Substitutions in a minibinder directed at VorD

The target is the ketoisovalerate oxidoreductase subunit VorD from Euryarchaeota.

Target sequence: MMEIEKDMDVEGSHIRCRQRTKESEKVLDYDYKRCKGCTICVAICPEKALSEGPLQEIAKGLDAPPVLIDLDACAFCGMCVNFCPMRAFKMTIEEKADETTEPDKASDGNGTEGKDKVAERDETALGIDRAKAEAAET

Starting minibinder, 67 residues: SPLDAVKDKVDKVKSPKTKEMGQKAYDKFKDIVENAGDEIFDPDEQKEVAKIMIKGIAALDEEELKS

Structure prediction before any mutation:
């Protein structure tokens, strides 16, 4: 049970979910202050990891996330990032060396660098996170 | 309309998996507009929702075709 490590941290309105594997470290940051509670992300999540929070109480002023994240179910696929019109979800991916236990010297920079490169440029061509959905900045 | 634009995009999707997901996104957007009108997304925001959905569907469809 130690091949995949997941944790969740809350800081202010930011709910940060993290998944660590030997291949990568993924962080899903949900800033619920940006969220209008439209629940589009709930409808499209392929793992059904997202659900409605206490929407009636939030409408009455409760400071709580309109969307709840099931960390165990979440596959960190980035669908919620790509489809949130308020950009309440952000994901960063830090790839690790493909070798896990003893990276060969031939692949310098394996697994120990790249942290400076994950700053918010999730415009990857890695397939499941679509950079085109994120390019709406321009 | 922004809803019509998303529907048109979903209708053109070739991948069955992507088409199903696009339909779910469209259905939810339609539900929001029909039940809340402009209360959740004003007209300009509805245009932005449609653009984000269309781009997301296109990227997913393109990846399904290549992988």
């Amino acid at each position: 049970m130690m091949e995949i490590e997941k944790d969740m941290d809350v800081e202010g309105s930011h709910i940060r979910c993290r998944q660590r594997t030997k291949e990568s470290e993924k962080v899903l940051d949900y800033d619920y202050k940006r969220c209008k509670g439209c629940t589009i992300c709930v409808a499209i999540c392929p793992e059904k990891a997202l659900s409605e929070g206490p929407l009636q109480e939030i409408a009455k002023g409760l400071d709580a996330p309109p969307v709840l994240i099931d960390l165990d179910a979440c596959a960190f696929c980035g669908m919620c990032v790509n489809f949130c019109p308020m950009r309440a979800f952000k994901m960063t991916i830090e790839e690790k060396a493909d070798e896990t236990t003893e990276p060969d010297k031939a692949s310098d920079g394996n697994g120990t660098e790249g942290k400076d490169k994950v700053a918010e440029r999730d415009e990857t061509a890695l397939g499941i996170d679509r950079a085109k959905a994120e390019a709406a900045e321009t | 309309s922004p809803l019509d634009a998303v529907k048109d995009k979903v209708d053109k999707v070739k991948s069955p998996k992507t088409k199903e997901m696009g339909q779910k996104a469209y259905d939810k957007f339609k539900d929001i507009v029909e039940n809340a009108g402009d209360e959740i997304f004003d007209p300009d925001e509805q245009k932005e929702v449609a653009k984000i959905m269309i781009k997301g569907i296109a990227a997913l469809d393109e990846e399904e075709l290549k992988s």

All structures and outcomes here are predictions drawn from a modeled interface, not measurements.

The first design carries K55F in the binder's third helix and scores about level with the starting sequence, which remains the parent sequence. Neither lysine nor phenylalanine keeps a steady contact with the target, so the added ring appears to have nothing to bury itself against.

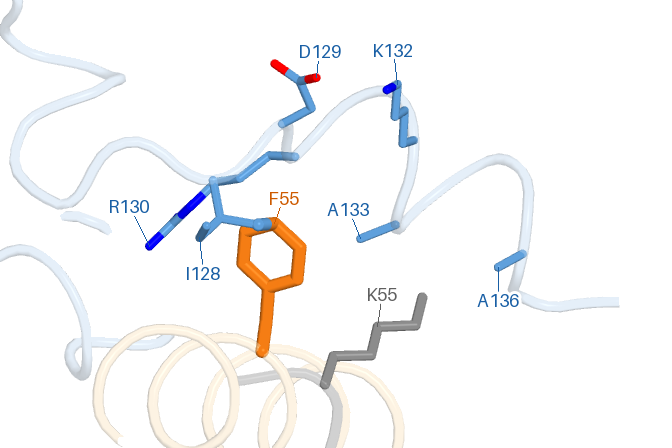
K55F with target residues including I128, K132 and A133, showing the old side chain in gray, the new one in orange and the target in blue. Dashes in these pictures mark polar contacts in a single prediction; the text follows the consensus of the predictions, so the two can differ.

I32W, in the second helix, is predicted to diminish binding greatly. Isoleucine rests against target C38 and I40. Tryptophan keeps C38 and hydrogen-bonds to its backbone but loses target I40, while binder K28 gains a salt bridge to target E52. The new polar contacts apparently cannot replace the fit of the smaller aliphatic side chain.

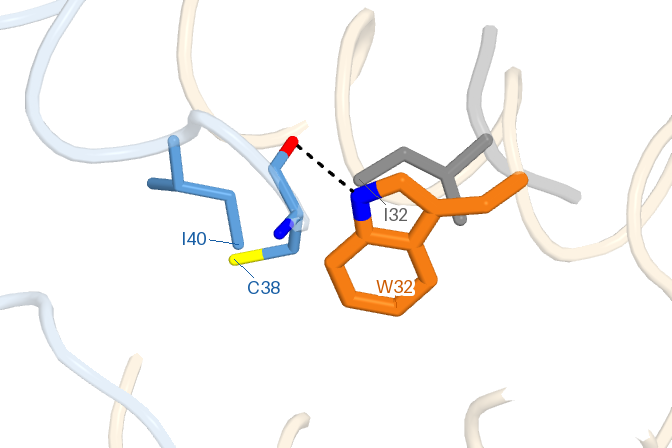
I32W beside target C38 and I40.

With G56A in the third helix, the design scores above the parent sequence and replaces it. Glycine only grazes target F83, whereas alanine meets both N82 and F83 as the binder shifts. The added methyl group probably fills a small gap, and it may also steady the helix.

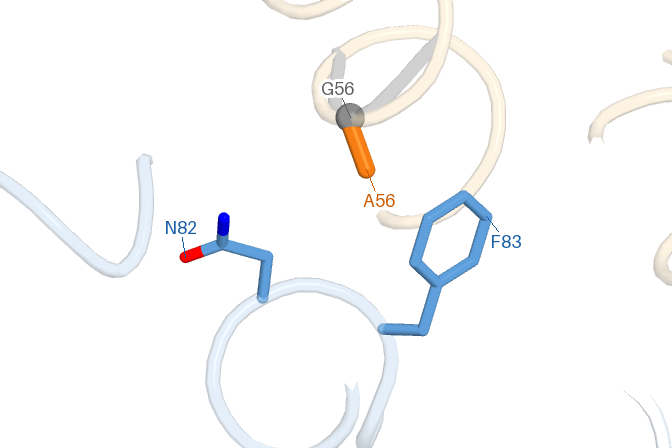
G56A with target N82 and F83, the old binder overlaid on the new pose.

M21I, in the second helix, is predicted to boost binding and is also carried forward. Methionine touches target I44 and F83; isoleucine touches I44 and M79. The pose moves, and binder L60 loses target F83. A less flexible, branched side chain may suit this hydrophobic patch, though the exchange of contacts alone does not explain the gain.

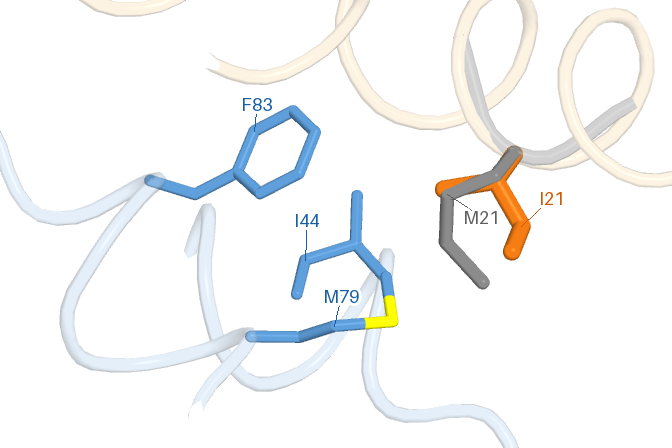
M21I with target I44, M79 and F83, the old binder overlaid on the new pose.

The third-helix combination K55R/A56G/L60M scores far below the parent sequence. Arginine loses lysine's glancing contact with target I128, and methionine reaches target F83 as well as M79. Glycine gives up alanine's packing against target N82 and F83. Given the earlier result at position 56, that loss probably contributes, although the other substitutions may share the cost.

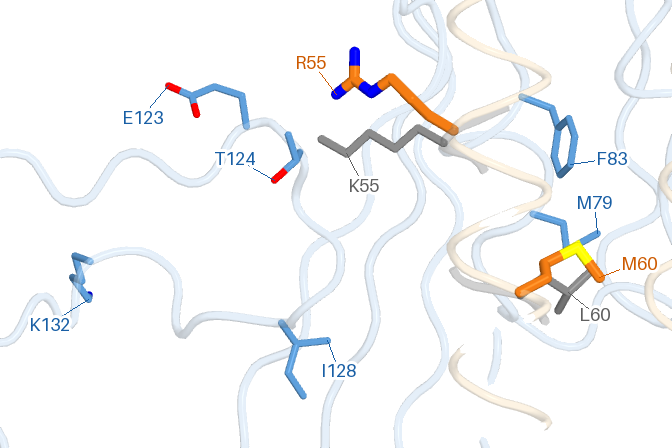
K55R and L60M with target residues including M79, F83 and I128.

For A5R/I52Y/L60A, predicted binding is greatly diminished. Position 5, in the first helix, stays off the interface. In a shifted pose, tyrosine extends isoleucine's contact with target P85 to N82, F83 and C84, and hydrogen-bonds to the backbone of V81 and N82. However, binder positions 60 and 21 both lose target M79. Uncovering that methionine or accommodating the tyrosine could be responsible.

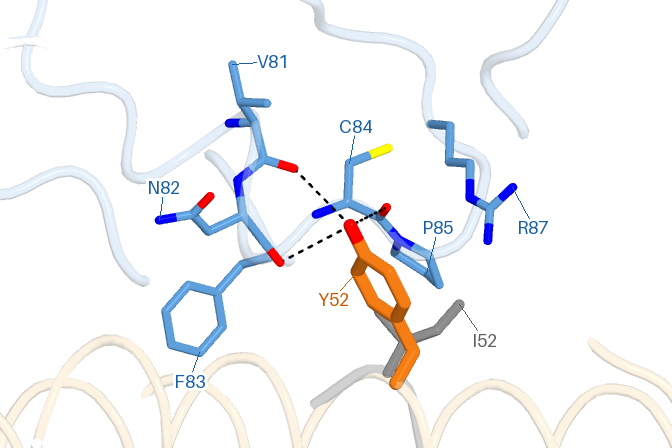
I52Y with target V81 through P85, the old binder overlaid on the new pose.

L60F alone scores below the parent sequence. Both leucine and phenylalanine lie against target M79, so the larger ring shifts the binder without finding another partner, which may account for the loss.

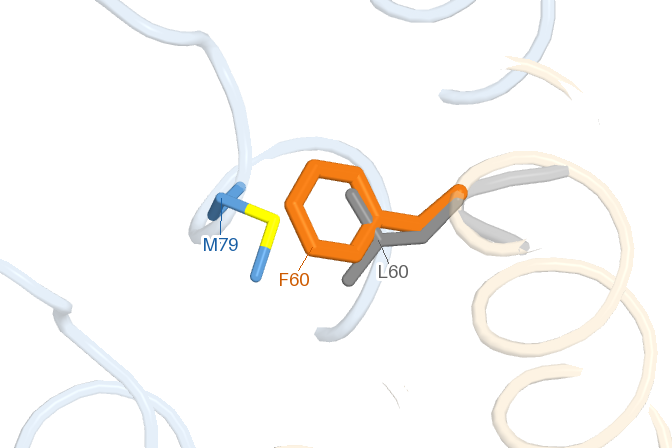
L60F with target M79, the old binder overlaid on the new pose.

I52T leaves predicted binding essentially unchanged, and the parent sequence stands. Threonine retains the contact with target P85 and adds F83 as the pose adjusts. Branched like isoleucine, it seems an adequate stand-in despite being smaller and more polar.

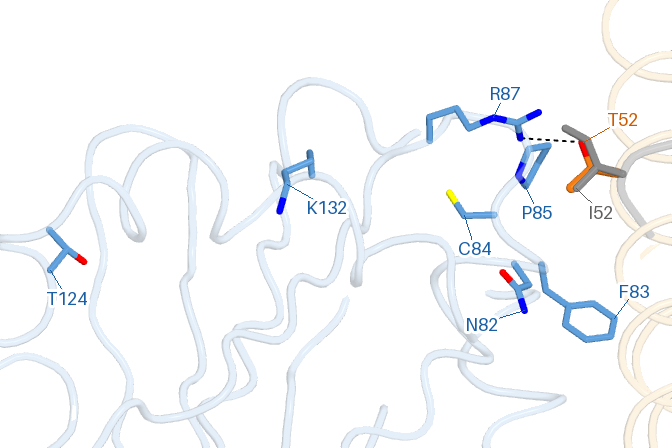
I52T with target residues including F83 and P85.

The design S1W/A25M/K28Q falls far below the parent sequence and cannot be placed reliably on the target. In the parent sequence, terminal S1 has no steady partner, while on the second helix A25 touches target F83, and K28 hydrogen-bonds to target T39 and lies along T39, I40 and A43. Crowding at 25 or loss of the lysine is plausible, but neither is isolated.

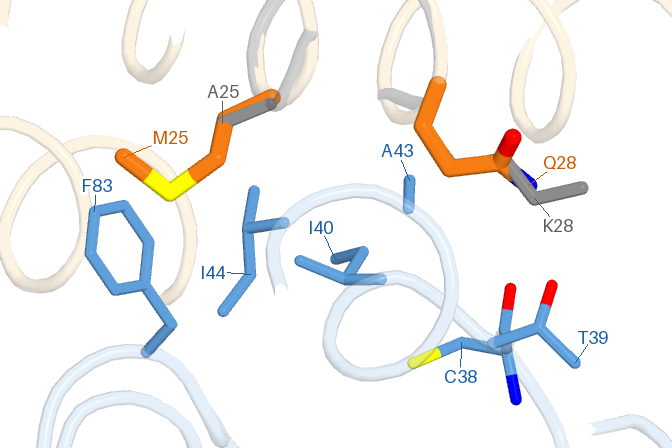
K28Q and A25M overlaid on the earlier pose, with target T39, I40, A43 and F83.

E48D/K51R/K55E scores about the same as the parent sequence and is not retained. The pose shifts and the faint contact of K55 with target I128 disappears, but none of these third-helix positions holds the target steadily. That probably explains why even a charge reversal is tolerated.

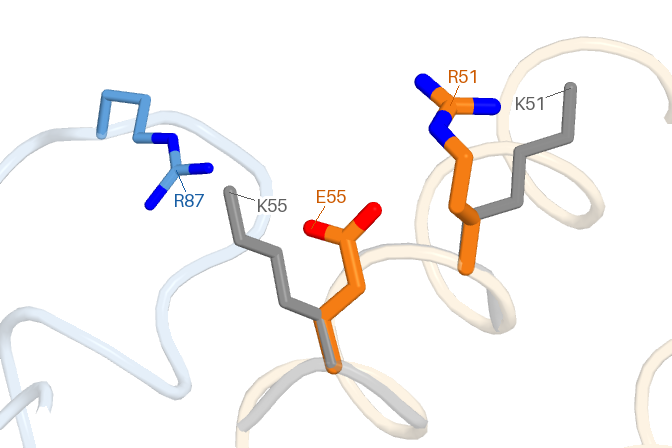
K55E and K51R with target R87, the old binder overlaid on the new pose.

Together, I52T/A59K/L60F are predicted to boost binding, and this design becomes the parent sequence. Where alanine had no steady partner, K59 leans on target N82 and hydrogen-bonds to it. In the shifted pose, F60 covers target N82 and F83 in addition to M79, and T52 touches F83 as well as P85. Since I52T alone is neutral and L60F alone unfavorable, the gain seems to need K59, either directly or through a pose that suits the ring. A59K is not tested alone.

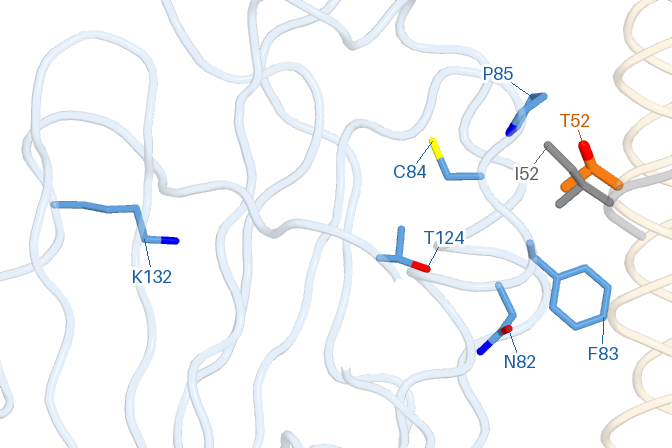
I52T with target residues including N82, F83 and P85.

A56V scores below the new parent sequence. Valine still meets target N82 and F83, but binder T52 loses target F83 and P85, and binder F41 loses target M86. The extra bulk probably props the surfaces apart, suggesting a space that glycine underfills and valine overfills.

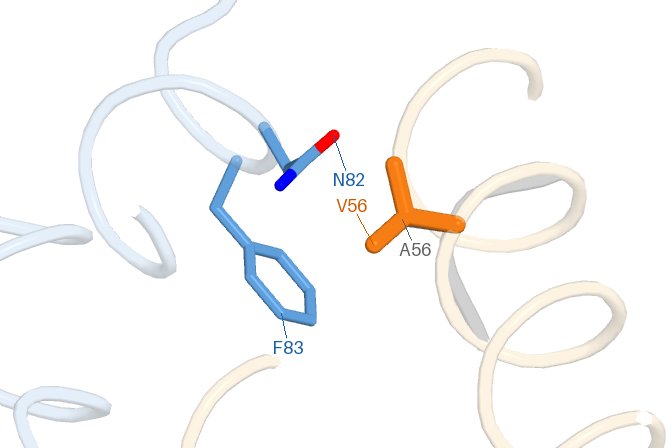
A56V with target N82 and F83, the old binder overlaid on the new pose.

In the binder loop before the third helix, I40V makes little difference to predicted binding, and isoleucine is kept. Valine no longer packs against target K36, and binder F41 loses target M86, but the backbone hydrogen bond to K36 survives. The main chain may matter more here than the side chain.

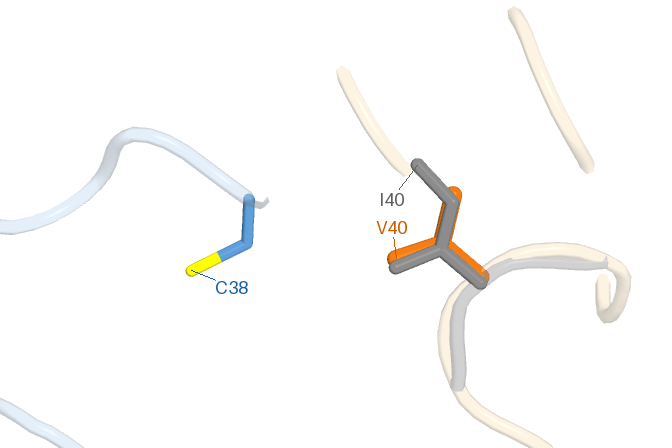
Binder I40V with target C38, the old binder overlaid on the new pose.

F41Q, in the same loop, is predicted to diminish binding. Phenylalanine spans target K36, C38, P85 and M86, whereas glutamine holds none of them. Binder I40 also loses its backbone hydrogen bond to target K36, and a new contact from binder E39 to that lysine does not compensate. The ring likely anchors the loop on a largely nonpolar surface that suits an amide poorly.

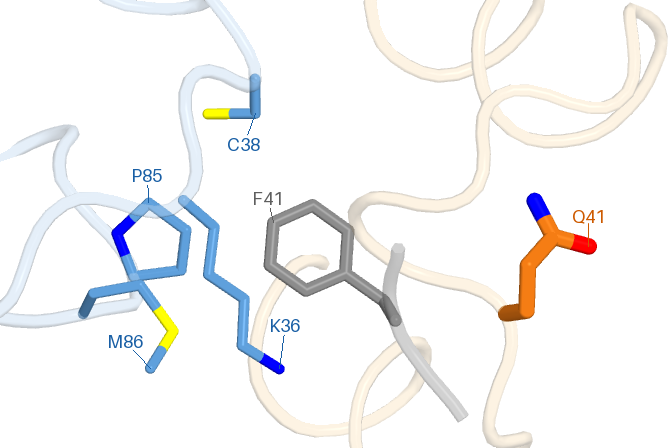
F41Q with target K36, C38, P85 and M86.

K28Y/M53Q/A56I scores far below the parent sequence, with no dependable bound arrangement. It replaces the lysine bonded to target T39, puts a polar group where methionine met target I40, and enlarges the alanine facing target N82 and F83. Crowding at 56 would agree with the valine result, but the effects cannot be separated.

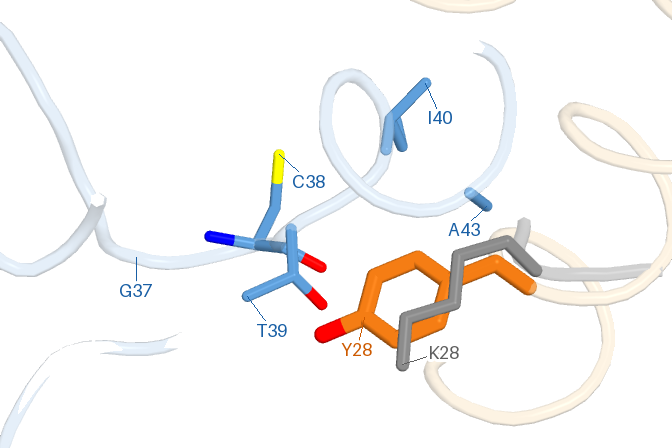
K28Y overlaid on the earlier pose, with target T39, I40 and A43.

V49F, in the third helix, is predicted to diminish binding sharply. Valine touches target P85; phenylalanine adds target C38 and I40, and binder M53 gains target F83. These added contacts do not explain the loss, though the ring may crowd a region already served by binder I32 and F41.

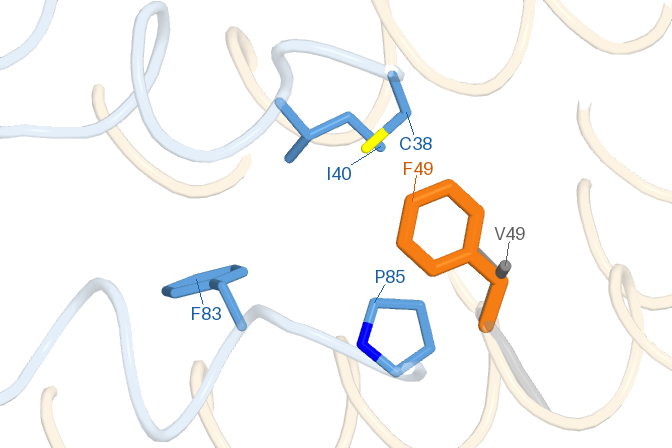
V49F with target C38, I40, F83 and P85, the old binder overlaid on the new pose.

With E45P, early in the third helix, the design scores far below the parent sequence. The salt bridge to target K36 disappears, as do that lysine's hydrogen bond to the backbone of binder I40 and its packing with binder F41. Proline removes the charge and restricts the backbone, so it may also disturb the neighboring loop.

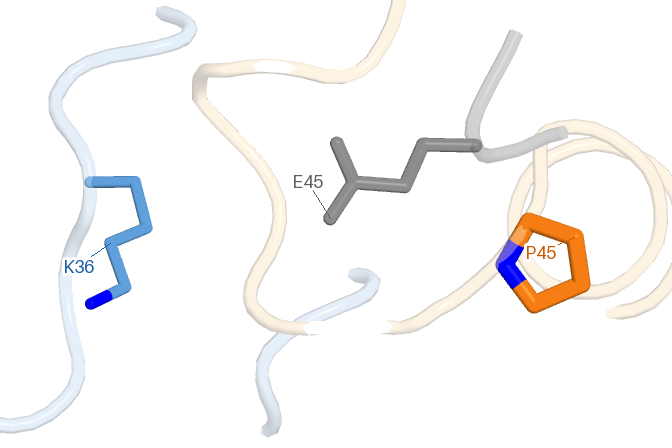
E45P with target K36.

The best design overall carries M21I/I52T/G56A/A59K/L60F. It scores far above the starting sequence, and its interface is predicted with confidence.

Final sequence: SPLDAVKDKVDKVKSPKTKEIGQKAYDKFKDIVENAGDEIFDPDEQKEVAKTMIKAIAKFDEEELKS

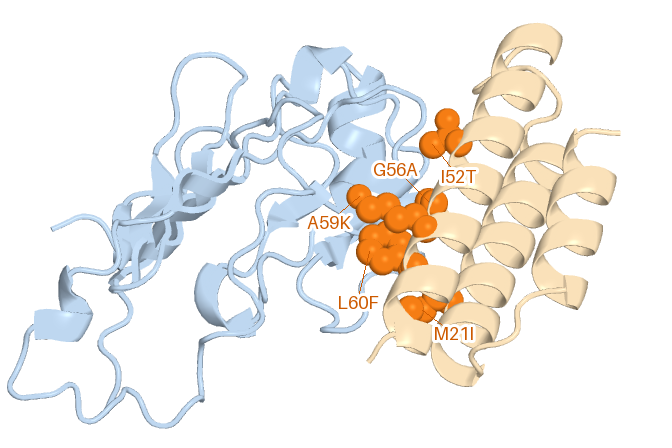
The final complex, with the target in pale blue, the binder in pale orange and side chains that differ from the start as orange spheres.

The predictions favor a binder that covers the target's hydrophobic I44, M79 and F83 with closely fitted side chains: isoleucine at binder position 21 and alanine at 56, with A25 also resting on F83. Phenylalanine at 60 is favored in the company of T52 and K59, the latter hydrogen-bonding to target N82, but not by itself. Around target C38, I40 and P85, the preferred binder residues are the aliphatic I32 and V49 and the aromatic F41. Target K36 is best served by a salt bridge from binder E45 and a backbone hydrogen bond from binder position 40. Binder K28, bonded to target T39, and binder M53, against target I40, appear worth keeping, although they are changed only in combinations.

Binder positions 48, 51 and 55 tolerate the substitutions in the neutral designs, as 40 tolerates valine. The predictions disfavor large aromatic residues at 32 and 49, glycine or branched residues at 56, glutamine at 41 and proline at 45. On this surface, added contacts alone do not ensure better predicted binding, and side chains seem to do best when matched to the space available.